# Interface mutations in a nanobody against small, acid-soluble spore protein I

The target was small, acid-soluble spore protein I from Paenibacillaceae.

Target sequence: MQNFNLRQAIIMRVQDKSSEELTDIIDSSINSDEKTLPGLGVLFEMIWQNSEKREQNRMVQCLHNHLHPQS

Starting nanobody, numbered sequentially rather than by an antibody scheme: QVQLVESGGGMVQPGGSLRLSCAASGFTFSSYVLSWVRRAPGKGPEWVSTISGSGSATDYADSVKGRFTISRDNAKNTLYLQMNSLKPEDTALYYCAKDKSILVIELAYWGQGTQVTVSS

All structures and outcomes described here were computed predictions, not measurements.

## CDR3 and neighbouring loops around target R13

Relative to the starting design, which served as the first reference, D99P was predicted to favor complex formation. In CDR3, D99 had formed a salt bridge with target R13, whereas proline packed against that residue. Binder I102 and V104 gained backbone hydrogen bonds to R13, and binder I105 exchanged target A9 for L6. Proline may have shaped the loop so that its backbone could engage the arginine, outweighing the lost charge pair. This variant became the reference.

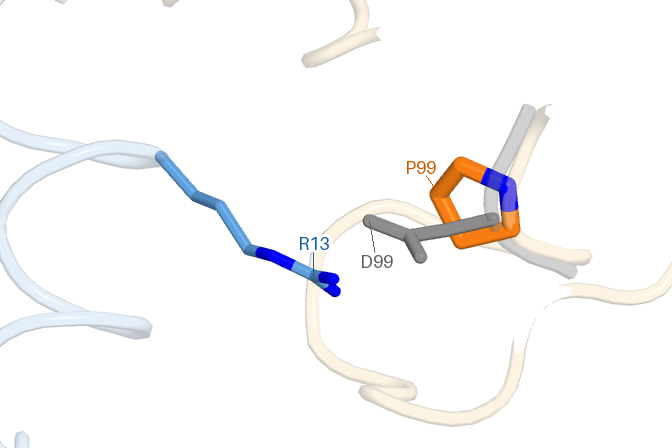
D99P beside target R13, with the old side chain in gray, the new one in orange and the target in blue. Throughout, dashed lines are the polar contacts of just the one model drawn; the text goes by what most predictions agree on, which may be fewer bonds.

The G53K+I105S variant was predicted to be a far weaker binder than the reference and was discarded. In CDR2, G53 had only grazed target D16, while I105 in CDR3 had packed against target F4, L6 and I10 and made a backbone hydrogen bond to R13. The variant could not be placed reliably. Serine would plausibly suit that hydrophobic patch poorly, although the lysine may also have been responsible.

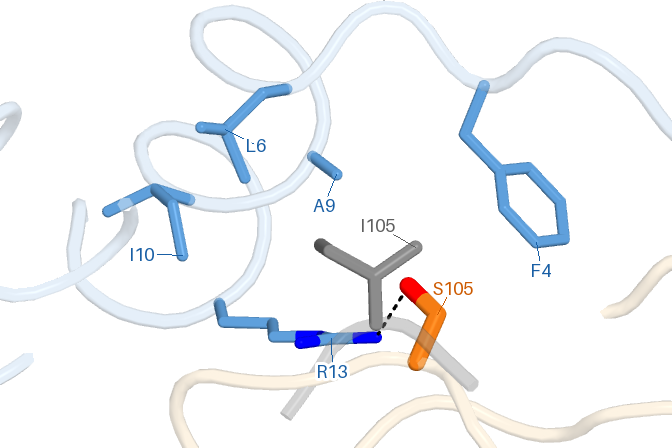
I105S with target F4, L6, A9, I10 and R13.

When P99Y+K100T was evaluated, the modelled nanobody bound far more weakly, and the reference stood. These CDR3 mutations removed the proline lying against target R13 and the lysine that formed a salt bridge with target D33. No dependable complex emerged, so altered loop shape and lost charge pairing remained only possible explanations.

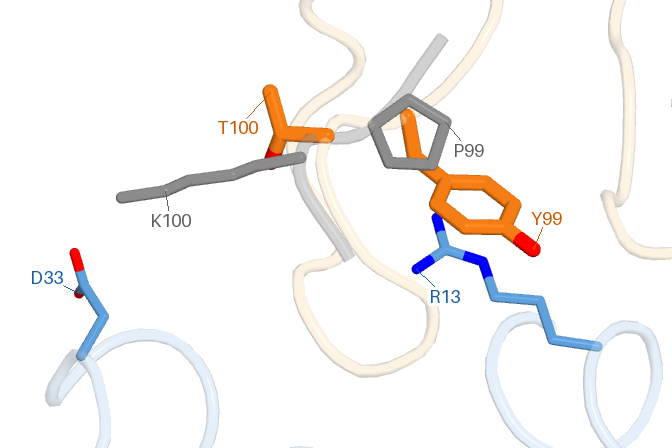
P99Y+K100T with target R13 and D33.

V33F+I105P, placed in the reference, shifted predicted binding very unfavorably and was not retained. V33 in CDR1 had rested against target M12 and R13, and binder I105 against the hydrophobic patch near the target's N-terminus. The new binding geometry was uncertain. Phenylalanine may have been too bulky, or proline a poor substitute for the extended isoleucine side chain.

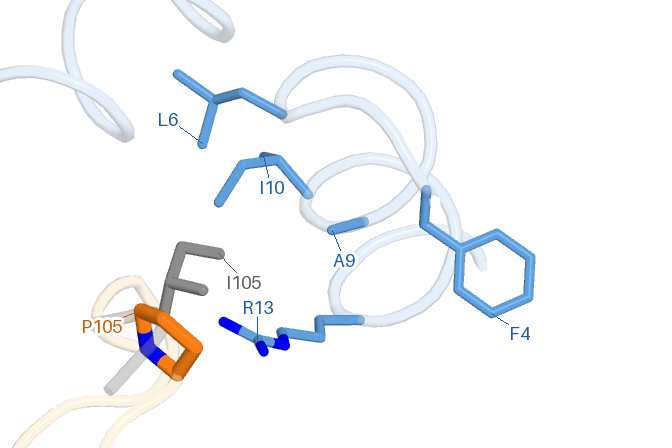
I105P, from V33F+I105P, with target F4, L6, I10 and R13.

S54T+I105P was classed by the prediction as strongly affinity-reducing and was set aside. In CDR2, threonine preserved the hydrogen bonds and packing of S54 with target D16. Binder P105 kept the contact with target F4 and the backbone hydrogen bond to R13, but no longer reached L6 or I10. This pointed to lost hydrophobic packing at position 105, although the proline was never tested alone.

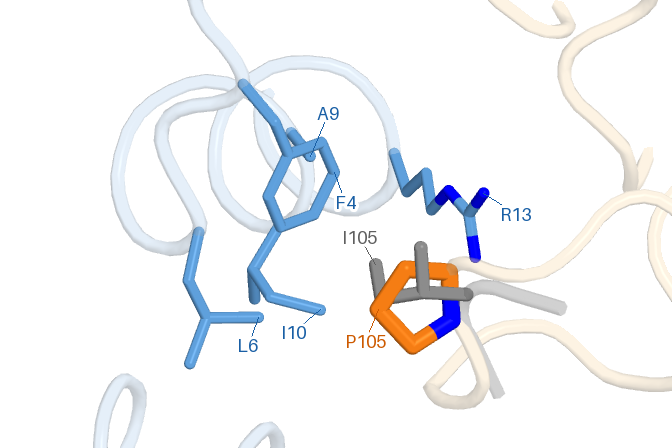
I105P, from S54T+I105P, with target F4, L6, I10 and R13.

## CDR2 at target M12 and the middle of CDR3

The next variant modelled was T50V+S52M, which appeared to impair binding severely and was dropped. Both original CDR2 residues had packed against target M12. Methionine maintained that contact, but valine made no persistent one. Binder A57 also lost M12, and binder I105 lost its packing on target F4 and its backbone hydrogen bond to R13, suggesting a disturbance that spread beyond CDR2.

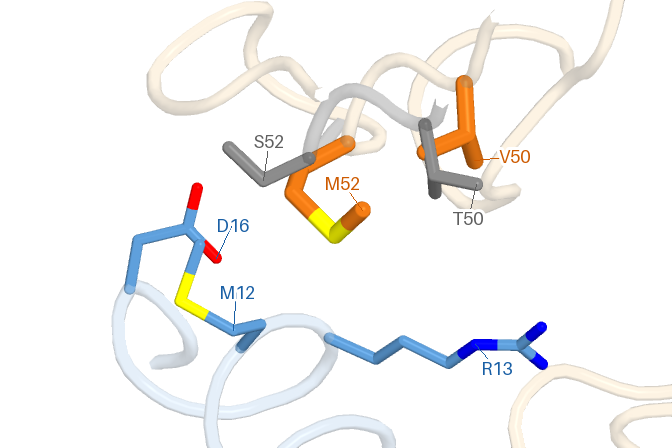
T50V+S52M with target M12, R13 and D16.

Relative to the reference, I51T+L103Y was predicted to disfavor complex formation greatly, and it was not carried forward. I51 in CDR2 had been marginal to target M12, whereas L103 in CDR3 had sat among target I10, I25, L40 and L43. No trustworthy arrangement was obtained. The larger, more polar tyrosine may have fitted this aliphatic pocket badly, though an effect of threonine on CDR2 could not be excluded.

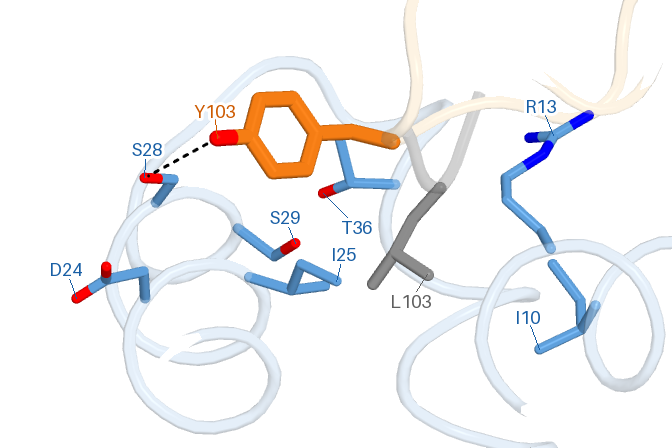
L103Y with target I10, R13, I25, S28, S29 and T36.

The A57L+S101H variant was a stronger predicted binder and became the reference. In CDR2, leucine extended the contact with target M12 to Q15. In CDR3, S101 had scarcely reached target R13 and T36, whereas histidine hydrogen-bonded to S28 and packed against S28, S29 and T36. Binder D59, I102 and L103 gained packing on target M12, R13 and G39, respectively. Against this, binder V33 lost target M12, and binder I105 lost target I10 and its backbone hydrogen bond to R13. Both larger side chains seemed to fill unused space, but this comparison could not divide the credit.

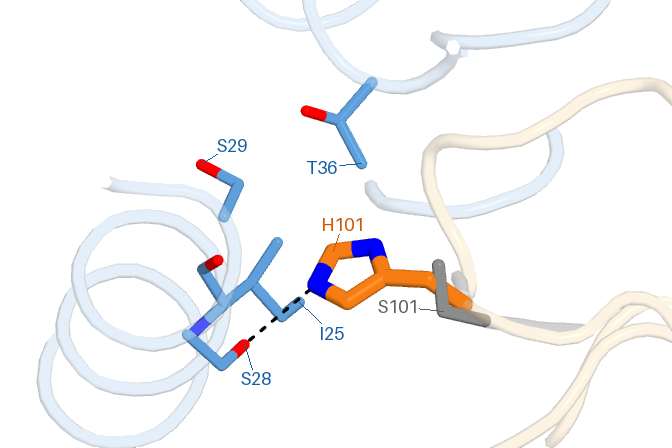
S101H with target I25, S28, S29 and T36.

## The CDR1 edge and adjoining CDR2 and CDR3 contacts

On evaluation, Y32R was expected to bind more weakly than the reference and was rejected. This CDR1 tyrosine had only brushed target K17, and arginine found no stable partner. The contacts did not explain the loss, although a positive charge near K17 might have been unfavorable.

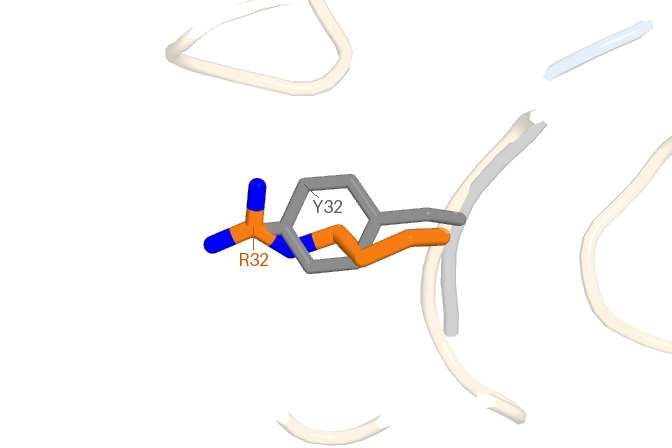
Y32R, with no target residue close enough to be drawn.

Introducing H101F+I102W shifted computed binding sharply for the worse, leaving the reference unchanged. Phenylalanine, which lacks histidine's ring nitrogens, retained target T36 but lost the hydrogen bond to S28 and the packing on S28 and S29. Tryptophan kept target I25 and the backbone hydrogen bond to R13, but no longer packed against R13. Contacts gained by binder V33, D62 and I105 with target M12, Q2 and R13, respectively, evidently did not compensate.

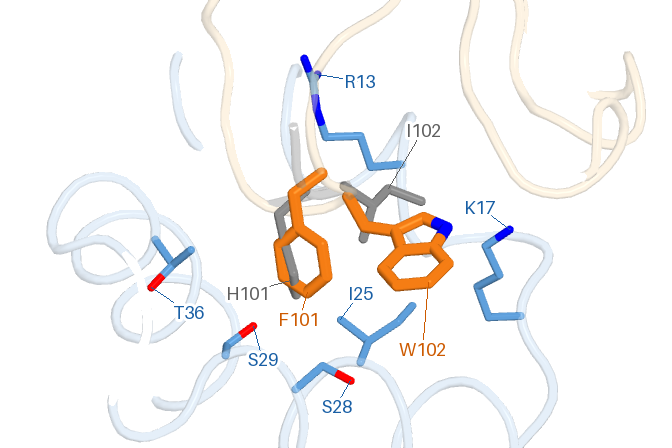
H101F+I102W with target R13, K17, I25, S28, S29 and T36.

I102V was classed as roughly affinity-neutral in the prediction, so isoleucine was kept. Valine preserved the backbone hydrogen bond to target R13 and the packing on R13 and I25, although binder D59 lost target M12. The smaller β-branched side chain apparently sufficed here.

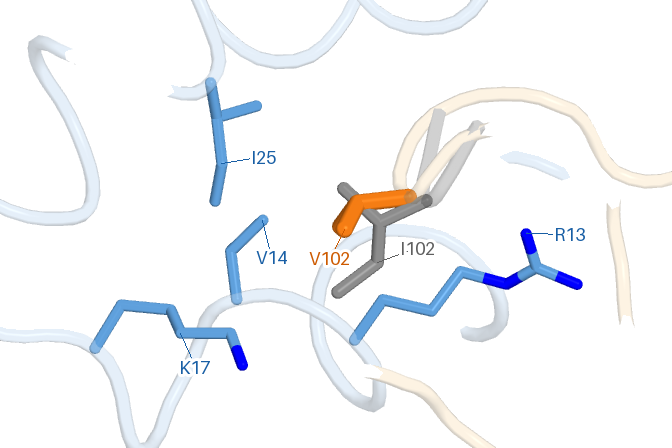
I102V with target R13, V14, K17 and I25.

Y32S+S52N, once modelled, appeared to enhance binding and was adopted as the reference. Binder S32 made no sustained target contact. In CDR2, S52 had by now only skimmed target M12 and D16, whereas asparagine hydrogen-bonded to the M12 backbone. Binder H101 also gained packing on target I25. The longer reach of the amide offered the most direct explanation, but neither mutation was isolated.

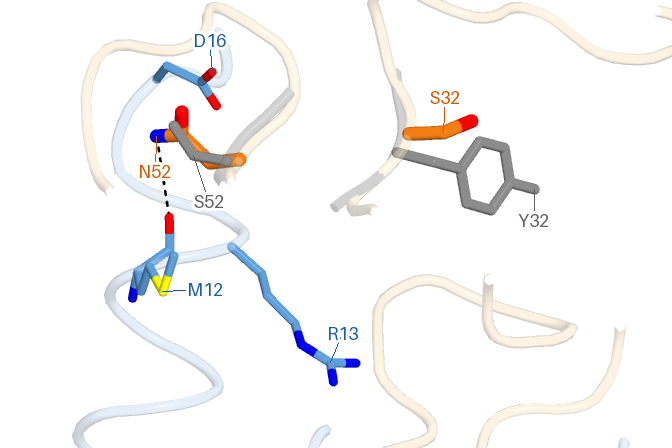
Y32S+S52N with target M12, R13 and D16.

## CDR3 along the target helices, with flanking loop positions

Compared with this reference, H101S was predicted to disfavor complex formation, and histidine stayed. H101 had hydrogen-bonded to target S28 and the I25 backbone while packing against I25, S28, S29 and T36. Serine made only glancing contact with target R13 and T36. This single reversion indicated that the histidine contributed in its own right, probably by combining reach with hydrogen bonding.

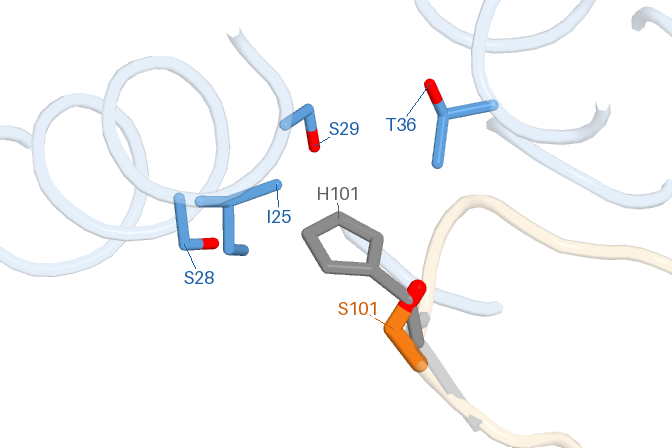
H101S with target I25, S28, S29 and T36.

The L103V variant was a weaker predicted binder than the reference and was not kept. Leucine had contacted target I10, I25, T36, G39, L40 and L43, of which valine reached only T36 and G39. Although still hydrophobic, the shorter side chain presumably left the aliphatic part of the pocket unfilled.

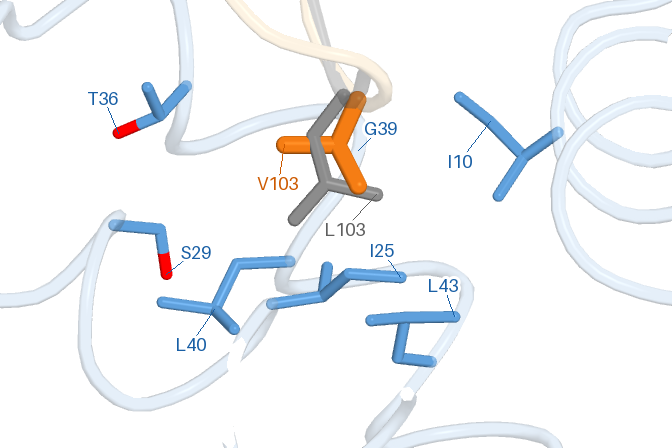
L103V with target I10, I25, T36, G39, L40 and L43.

When H101Y was evaluated, the nanobody bound more weakly in the model, and the reference was retained. Tyrosine packed against target D33 and T36, giving up histidine's hydrogen bonds and its contacts with I25, S28 and S29. Binder L103 also lost target T36. A ring bearing a polar group thus seemed insufficient without histidine's size and geometry.

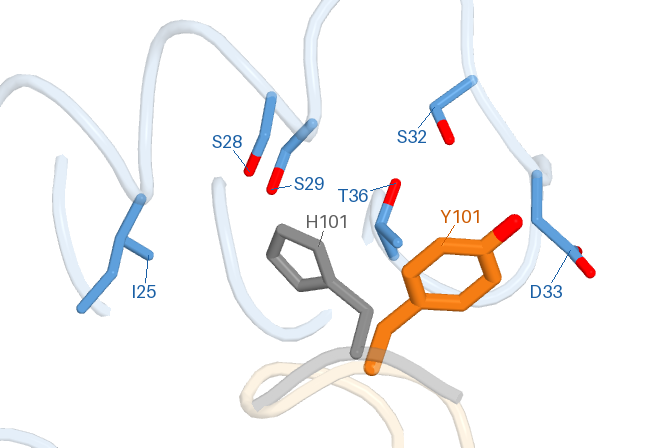
H101Y with target I25, S28, S29, D33 and T36.

Placed in the reference, I51W+I102L caused a large unfavorable shift in predicted binding and was discarded. Leucine reproduced the contacts of I102 with target R13 and I25, while tryptophan had no consistent target contact. Binder S31 lost its backbone hydrogen bond to target K17, and binder T50 and N52 lost their packing and hydrogen bond, respectively, with target M12. New packing of binder N52 on target R13 and binder I105 on target I10 did not offset this. The bulky tryptophan may have displaced CDR2 and nearby CDR1, though leucine could have contributed.

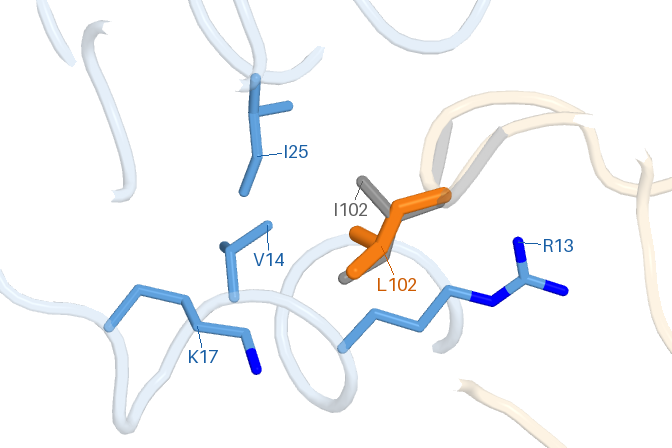
I102L with target R13, V14, K17 and I25.

The prediction for H101E+I102P was strongly affinity-reducing, and the reference stood. Glutamate replaced the histidine's network with a hydrogen bond to target S32. Proline retained target I25 and the backbone hydrogen bond to R13, but lost the packing on R13. Binder N52 also lost its hydrogen bond to target M12, and binder D59 its packing there, suggesting that changes in CDR3 had loosened the CDR2 contacts.

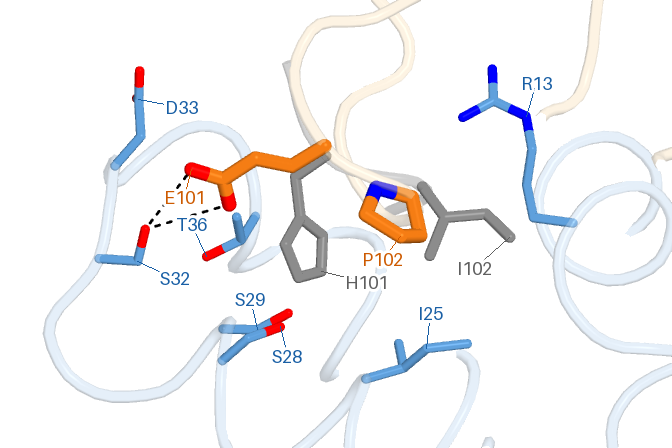
H101E+I102P with target R13, I25, S28, S29, S32 and T36.

Modelling of S31T+H101S indicated impaired binding, and neither mutation was kept. In CDR1, threonine preserved the backbone hydrogen bond to target K17, while serine at 101 again made only marginal contact with target R13 and T36. The result resembled that of H101S alone, so losing the histidine was the likely cause.

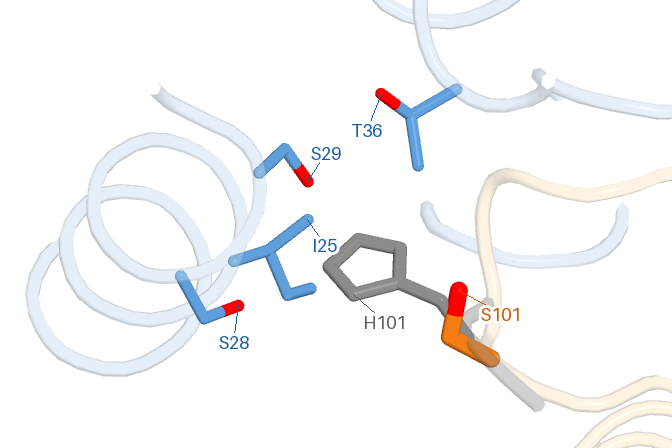
H101S, from S31T+H101S, with target I25, S28, S29 and T36.

## The interface as a whole

The best design carried Y32S+S52N+A57L+D99P+S101H. It had a confidently modelled interface and was predicted to bind far better than the starting nanobody.

Final sequence: QVQLVESGGGMVQPGGSLRLSCAASGFTFSSSVLSWVRRAPGKGPEWVSTINGSGSLTDYADSVKGRFTISRDNAKNTLYLQMNSLKPEDTALYYCAKPKHILVIELAYWGQGTQVTVSS

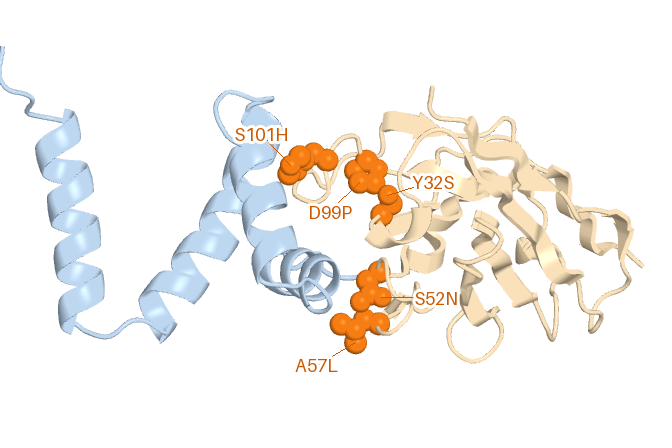
The final complex, with the target in pale blue, the binder in pale orange and side chains differing from the start as orange spheres.

The predictions favored a CDR3 with proline at 99, and with backbone hydrogen bonds from 102 and 104 to target R13. They preferred histidine at 101 for packing and hydrogen bonding around target I25 and S28, and isoleucine or valine at 102. Leucine at 103 reached the pocket of target I10, I25, L40 and L43, isoleucine at 105 covered target F4 and L6, and the unvaried binder E106 paired with target K35.

In CDR2, the favored design surrounded target M12 with threonine at 50, a hydrogen-bonding asparagine at 52 and a hydrophobic leucine at 57, while a small hydroxyl residue at 54 engaged target D16. These preferences were less certain because they came from paired mutations.

The predictions argued against shortening binder L103, replacing H101 with serine or tyrosine, and placing arginine at 32. With the same caution about pairs, they also disfavored serine or proline at 105, methionine at 52, and bulky aromatics at 33, 51, 99, 102 or 103.